# Nanobody contacts on a FAR1 domain-containing protein

The target, a FAR1 domain-containing protein from *Triticum urartu*: MFKPYVGMKFGSLAEAYDFYNTYSWVLGFSIRNGDNFVNVKDIQTMQEYKCQCSGINKNAIRSTTRCGCKAELRVHLNDCGEWYVKSFKEEHN

The starting nanobody: QVQLVETGGGLVQAGGSLRLSCAASGRISSSNRIAWFRQAPGTEREFVALILPAGFTFYADSVKGRFVISRDNDKNMAYLQMNSLKSEDTAIYYCGAYKIGGGGNPLPTEPYEYWGQGTQVTVSS

Folding the sequences together gives this model.
């Protein structure tokens, strides 16, 4: 099974998303968009994908079994027009 | 508008090999995810293998190490090399295609835009 690694490259953001969405599906978690960055020329240069259940459940009466999921992929656009994995966090324990 | 045709099925003895082909008629781009599924009588259609536009491949555990998916983008073809075949591999095999970047977030097992008619693979013991 393919696994994200720092420096892994994609020809487009859509390809990066398709890879991580498929990877997450194989491992049994869903993803959502996290942060992104758009530069002063209106070109997106970063996108973060996170496990759907990551973060704090603000409506919980108490700490829940909802989610220590810390899975995350961050991709950046380089000067050559390629998207690459800048960092990733593997699925939670 | 795009039709997929599976070929290469047939009868083979256990331990044998077959190579399935998936040919597209019409426009299919390198941006398509291509997958193979199979269905035996009385069962749900089961994911077998997929290949992403970027060339990454994923396999069901039941076929990992025995099957190899590949594609030839210039010819709009995908292939499934099936080795070390077992009787439980007997099924109708279907290829499907989904174009990425179309605005949806489908799971790899959810609706593919296009499906073939299937090709029968029968593995005798």
């Amino acid at each position: 099974m393919f696994k994200p690694y720092v420096g892994m490259k994609f020809g487009s953001l859509a390809e990066a998303y398709d890879f991580y969405n498929t990877y997450s599906w194989v491992l049994g978690f869903s993803i959502r968009n996290g942060d992104n960055f758009v530069n002063v020329k209106d070109i997106q240069t970063m996108q973060e994908y996170k496990c759907q259940c990551s973060g704090i459940n603000k409506n919980a009466i108490r700490s829940t079994t909802r989610c220590g999921c810390k899975a995350e992929l961050r991709v950046h656009l380089n000067d050559c027009g390629e998207w690459y994995v800048k960092s990733f966090k593997e699925e939670h324990n | 508008q795009v039709q997929l045709v599976e070929t290469g099925g047939g009868l083979v003895q256990a331990g044998g090999s077959l190579r399935l082909s998936c040919a597209a008629s019409g426009r299919i781009s390198s941006s398509n995810r291509i997958a193979w599924f199979r269905q035996a009588p009385g069962t749900e259609r089961e994911f077998v293998a997929l290949i992403l536009p970027a060339g990454f491949t994923f396999y069901a555990d039941s076929v990992k190490g025995r099957f190899v998916i590949s594609r030839d983008n210039d010819k709009n073809m995908a292939y499934l090399q099936m080795n070390s075949l077992k009787s439980e591999d007997t099924a109708i095999y279907y290829c499907g295609a989904y174009k990425i970047g179309g605005g949806g977030n489908p799971l790899p097992t959810e609706p593919y835009e296009y499906w073939g008619q299937g090709t029968q693979v029968t593995v005798s013991s």

The site is largely helical, running from target Ala14 to Val26, with Met8 and Phe10 contributed by strand and Met1 and Phe2 by a loop. Numbering is sequential along each chain, not by an antibody scheme. In the text, residues numbered up to 26 are the target's, and those from 33 onward are the binder's.

At the start, the binder's CDR2 lays Leu50, Leu52, Phe56 and Phe58 against a mostly hydrophobic patch around target Phe19 and Thr22. CDR3 reaches from Ala14 to Trp25, and Arg33 in CDR1 forms a salt bridge with Asp18.

All structures and binding outcomes here are computed, not measured. Each variant is built on the baseline, the best design up to that point, and compared with it.

## The helix face and the Phe19 patch

According to the structural model, combining Leu52 to Gln, Ala54 to Ile and Ile100 to Lys greatly decreases binding. No reliable pose emerges. Leu52 rests on target Asp18 and Phe19, and Ile100 on Ala14, Glu15 and Asp18, so polar replacements may spoil close packing, even with acids nearby to attract lysine.

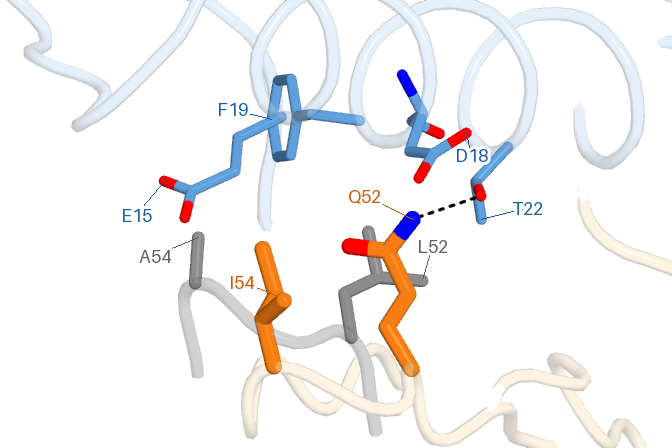
Leu52 to Gln and Ala54 to Ile near target Glu15, Asp18, Phe19 and Thr22, with old side chains gray, new ones orange and target residues blue. Throughout, dashed lines are the polar contacts of just the one model drawn; some don't hold up in repeat predictions, and the text doesn't count them.

The binder bearing Leu107 to Tyr is predicted to engage the target about as tightly as the baseline. The tyrosine keeps this CDR3 position on Trp25 and adds packing and a hydrogen bond to Val26's backbone. The pose shifts, however, and framework Phe47 and CDR3 Pro108 leave Trp25, perhaps cancelling the gain. Leucine stays.

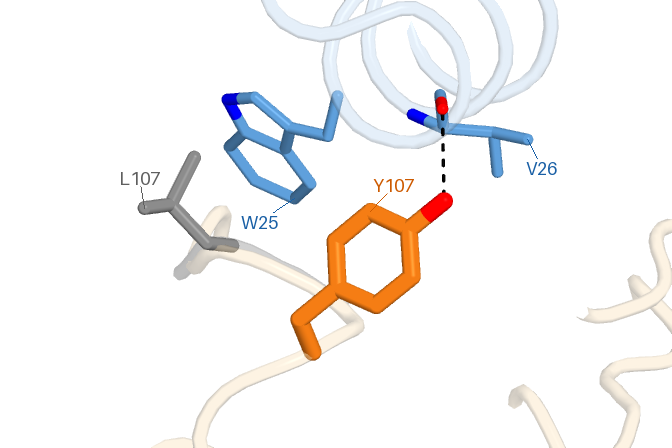
Leu107 to Tyr beside target Trp25 and Val26, with the old binder laid onto the new pose.

If the binder is given Phe56 to Ser, it is expected to bind worse. The ring spans target Phe2, Met8, Phe10 and Phe19, and without it the model finds no dependable pose. Serine is probably too small and polar to cover this patch.

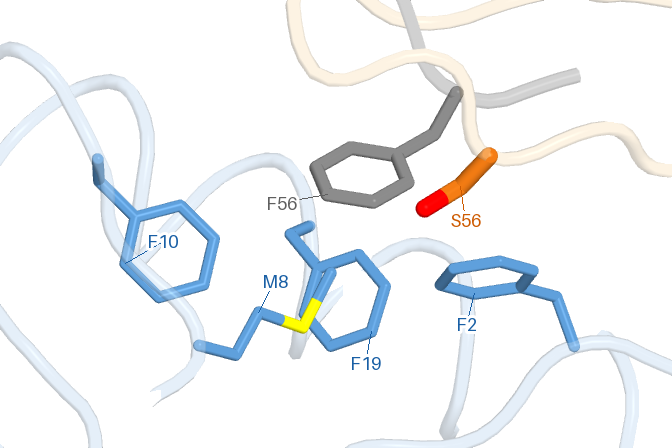
Phe56 to Ser among target Phe2, Met8, Phe10 and Phe19.

The variant with Arg33 to Glu, Leu50 to Met and Pro106 to Val is predicted to bind about as well as the baseline, which stays. Glu33 replaces the salt bridge with a like charge near Asp18, Met50 loosens the contact with Thr22, and Val106 only grazes Asn21 and Trp25. The contacts do not explain this tolerance, but it suggests the salt bridge is dispensable.

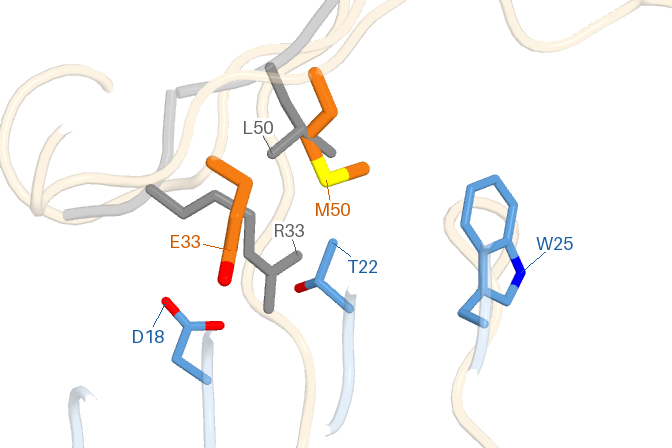
Arg33 to Glu and Leu50 to Met near target Asp18, Thr22 and Trp25.

## CDR3 and its CDR2 neighbors

In the model, Pro108 to Lys increases binding, and it enters the baseline. Proline packs on Trp25, whereas lysine makes no lasting target contact. Instead, the binder's Gly104 gains backbone hydrogen bonds to Asn21 and Trp25, and Asn105 settles on Trp25 as Phe47 leaves it. Removing the rigid proline may let the loop fit the helix better.

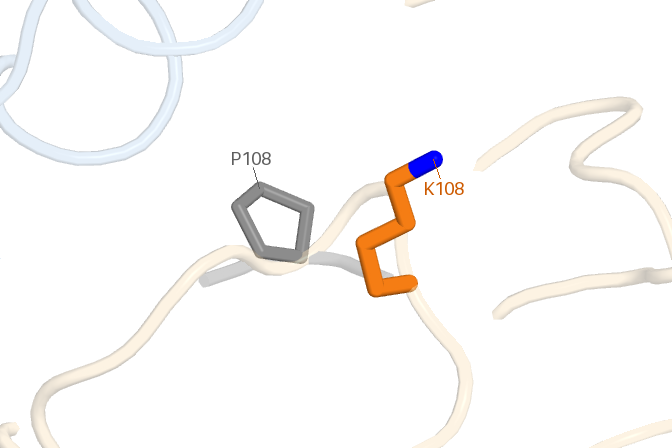
Pro108 to Lys, with the old binder laid onto the new pose and no target residue close enough to draw.

With Arg33 to Thr, Phe56 to Ser, Lys99 to Arg and Ile100 to Leu, the binder is expected to engage less tightly. Ser56 reaches Phe2 and Phe19 but not Met8 or Phe10, and binder Phe58 loses Met1, Phe19 and Thr22. Thr33 and Arg99 only brush Asp18, while Leu100 trades Asp18 for Glu15. New CDR3 hydrogen bonds apparently cannot offset the thinner packing.

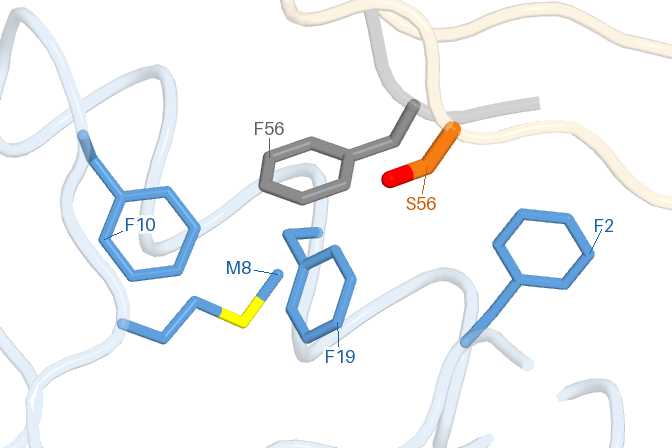
Phe56 to Ser with target Phe2, Met8, Phe10 and Phe19.

Given Phe56 to Lys, Thr57 to Arg, Gly101 to His and Leu107 to Lys, the binder is predicted to bind far worse. No credible pose results. Thr57 and Gly101 have little target contact to lose, so the likelier cost is placing charges against the Phe19 patch and against Trp25 and Val26.

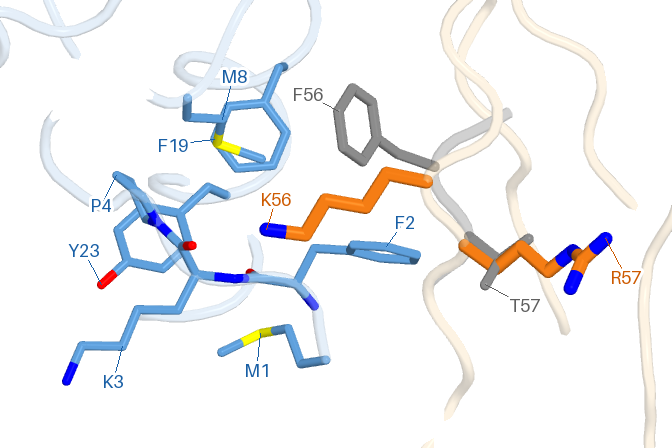
Phe56 to Lys and Thr57 to Arg, laid onto the earlier pose near target Phe2, Met8, Phe19 and Tyr23.

The variant carrying Phe58 to Ile, Ile100 to Tyr, Gly102 to Phe and Leu107 to Ala is expected to bind much less tightly, and its pose is unresolved. Phe58 spans Met1, Phe19, Thr22, Tyr23 and Val26, a surface isoleucine may be too small to cover. Ala107 also offers Trp25 less, and the added CDR3 rings could crowd the helix.

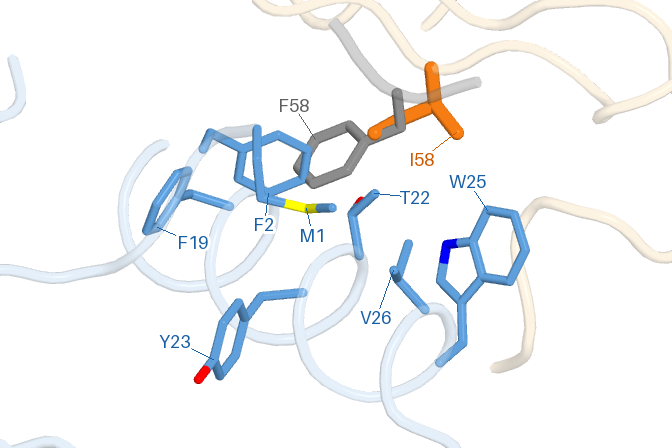
Phe58 to Ile near target Met1, Phe19, Thr22, Tyr23 and Val26.

According to the model, Pro53 to Ser, Phe56 to Ile, Ile100 to Thr and Gly103 to Pro together increase binding, and all enter the baseline. Ile56 holds Phe2 and Phe19 while giving up Met8 and Phe10, so an aromatic ring is not essential here. Thr100 keeps only Ala14, and Ser53 and Pro103 sit at the margins. The backbone of binder Gly101 gains a hydrogen bond to Asp18, but the contacts do not single out a cause.

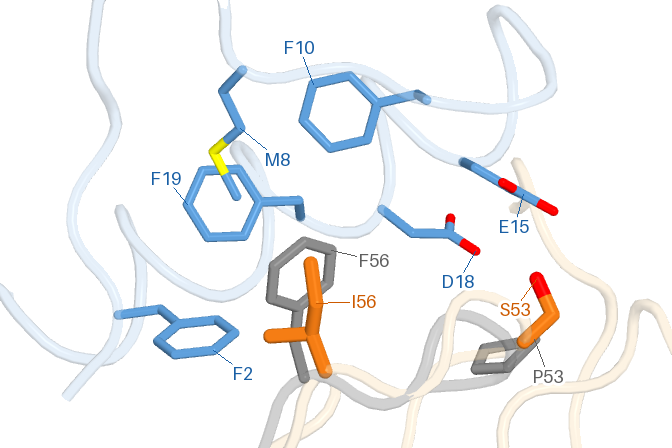
Phe56 to Ile and Pro53 to Ser near target Phe2, Phe10, Glu15, Asp18 and Phe19.

The binder bearing Leu52 to Tyr, Phe58 to Leu, Asn105 to Ser and Pro106 to Asp is predicted to engage far less tightly, with no trustworthy pose. Both ends of the interface change. Tyr52 and Leu58 alter the fit around Phe19, while Ser105 and Asp106 replace residues that lie on Trp25. Either disruption could be responsible.

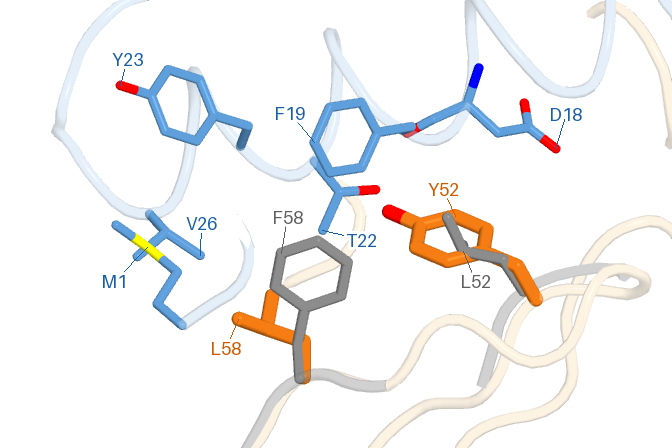
Phe58 to Leu and Leu52 to Tyr, laid onto the earlier pose near target Asp18, Phe19, Thr22 and Val26.

## Around Glu15 and Asp18

If the binder is given Arg33 to Thr, Ala54 to Ile and Thr100 to Ile, it is predicted to bind better, and this becomes the baseline. The salt bridge gives way to hydrogen bonds from Thr33 and binder Tyr98 to Asp18, and Gly101 loses its bond. Ile54 extends from Glu15 to Phe10, Ile100 covers Ala14, Glu15 and Asp18, and Leu52 moves from Asp18 to Thr22. Thr33 and Ile54 each appeared earlier in a variant predicted to be weaker, so their value may depend on their companions.

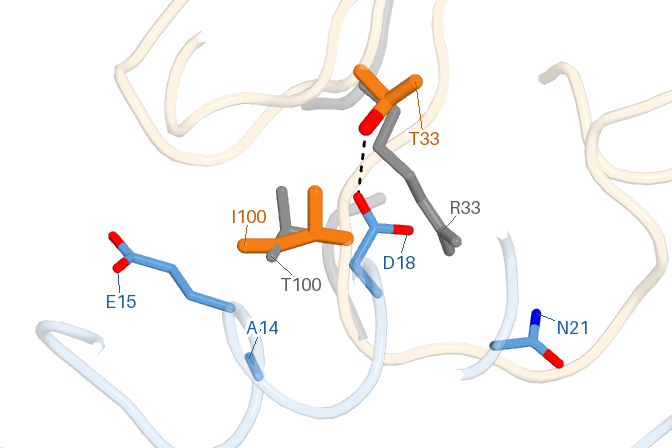
Thr100 to Ile and Arg33 to Thr near target Ala14, Glu15, Asp18 and Asn21.

The Ile54 to Phe variant is expected to bind less tightly than the baseline. The ring still meets Phe10 and Glu15, but Thr33 and Tyr98 lose their hydrogen bonds to Asp18, and Leu52 slips from Thr22 back to Asp18. The extra bulk seems to displace the binder, and Gly101's returning bond does not compensate.

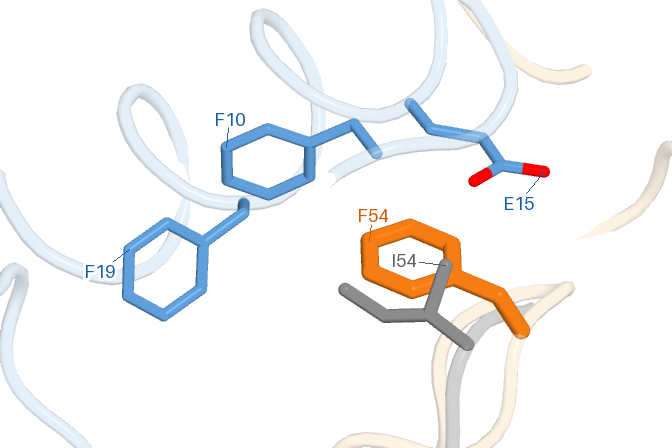
Ile54 to Phe beside target Phe10, Glu15 and Phe19.

In the model, Leu52 to Asn, Phe58 to Leu, Gly101 to Trp and Asn105 to Met together sharply decrease binding. No convincing pose remains. Asn52 and Leu58 plausibly weaken the hydrophobic cover on Phe19 and Thr22, while Trp101 adds bulk where glycine skims Ala14, Tyr17 and Asp18.

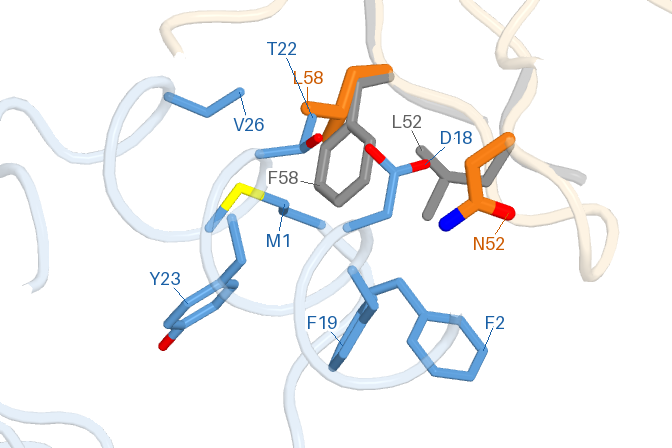
Phe58 to Leu and Leu52 to Asn, laid onto the earlier pose near target Asp18, Phe19, Thr22 and Tyr23.

## Thr22 and the surrounding helix

With Tyr98 to His, Pro103 to Met and Pro106 to His, the binder is expected to engage far less tightly. His106 forms hydrogen bonds to Asn21 and Thr22, but proline's packing on Thr22 and Trp25 is gone. His98 hardly reaches Asp18, and Met103 stays peripheral at Tyr17. Losing tyrosine's hydrogen bond and the stiffness of the prolines may outweigh the new bonds.

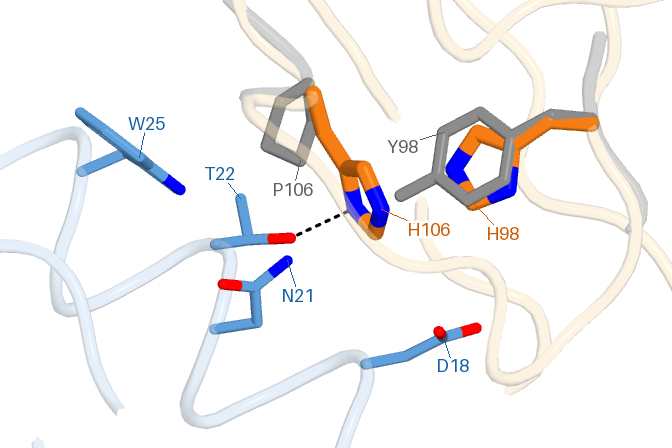
Pro106 to His and Tyr98 to His near target Asp18, Asn21, Thr22 and Trp25.

Given Leu50 to Phe, Leu52 to Tyr and Leu107 to Pro, the binder is predicted to bind far worse, and the model cannot place it reliably. The rings may overfill the space that the leucines occupy at Phe19 and Thr22. Proline could also distort CDR3 where it meets Trp25 and Val26.

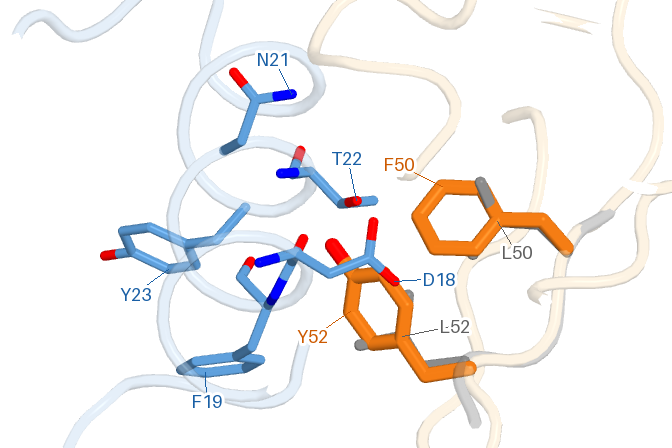
Leu52 to Tyr and Leu50 to Phe, laid onto the earlier pose near target Asp18, Phe19, Thr22 and Tyr23.

The variant with Ile56 to Pro, Phe58 to Trp, Tyr98 to Gly and Gly102 to Glu is expected to bind less tightly. Pro56 and Trp58 preserve most CDR2 contacts, and Glu102 only skirts the helix. The clearer loss is at Asp18, which parts from position 98, Thr33 and Ile100, regaining only Leu52 packing and the Gly101 bond.

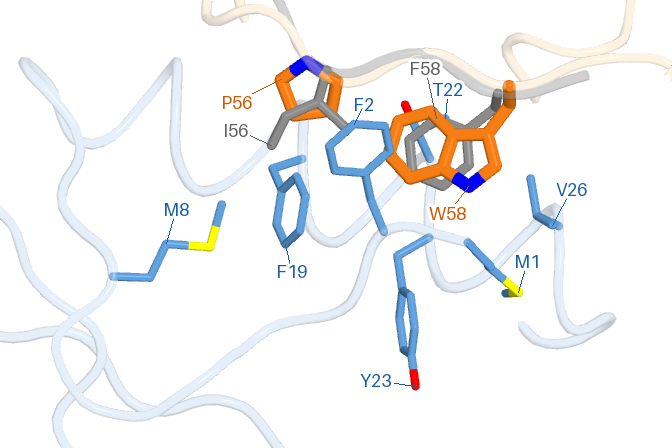
Phe58 to Trp and Ile56 to Pro near target Phe2, Phe19, Thr22, Tyr23 and Val26.

According to the model, Thr33 to Val, Leu50 to Phe and Ile56 to Val together decrease binding. Valine lacks the hydroxyl that bonds Thr33 to Asp18, although Val56 keeps Phe2 and Phe19. Phe50 reaches beyond Thr22 to Phe2 and Val26, but Phe58 loses Phe19, Thr22 and Tyr23, suggesting that the rings compete for space.

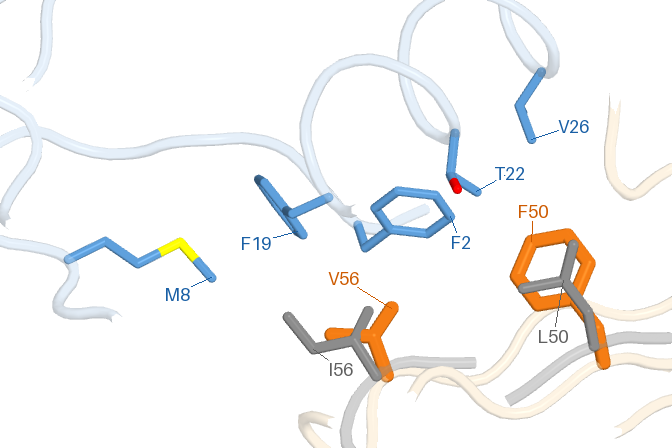
Ile56 to Val and Leu50 to Phe near target Phe2, Phe19, Thr22 and Val26.

## What the target asks of a binder

The best design carries Arg33 to Thr, Pro53 to Ser, Ala54 to Ile, Phe56 to Ile, Gly103 to Pro and Pro108 to Lys. It is predicted to bind far better than the start, with a confidently modelled interface.

Its sequence: QVQLVETGGGLVQAGGSLRLSCAASGRISSSNTIAWFRQAPGTEREFVALILSIGITFYADSVKGRFVISRDNDKNMAYLQMNSLKSEDTAIYYCGAYKIGGPGNPLKTEPYEYWGQGTQVTVSS

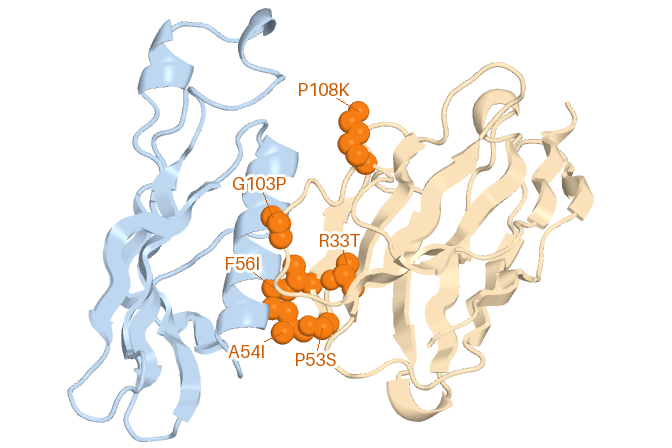
The final complex, with the target pale blue, the binder pale orange and side chains that differ from the start as orange spheres.

The predictions favor well-fitted hydrophobic side chains over target Phe2, Phe10, Phe19 and Thr22: leucines at binder positions 50 and 52, isoleucines at 54 and 56, and phenylalanine at 58. At Asp18 they favor hydroxyl donors from Thr33 and Tyr98, with Ile100 packed alongside, and no salt bridge is required. At Asn21, Trp25 and Val26 they favor a CDR3 that offers the Gly104 backbone and packs Asn105, Pro106 and Leu107, with lysine in place of proline at 108.

Single edits argue against serine at 56 and phenylalanine at 54. Evidence from combined edits is less specific, but the predictions also disfavor polar or bulky replacements at 52, a ring at 50, smaller side chains at 58, charges on the hydrophobic patches, and loss of the hydroxyls that meet Asp18.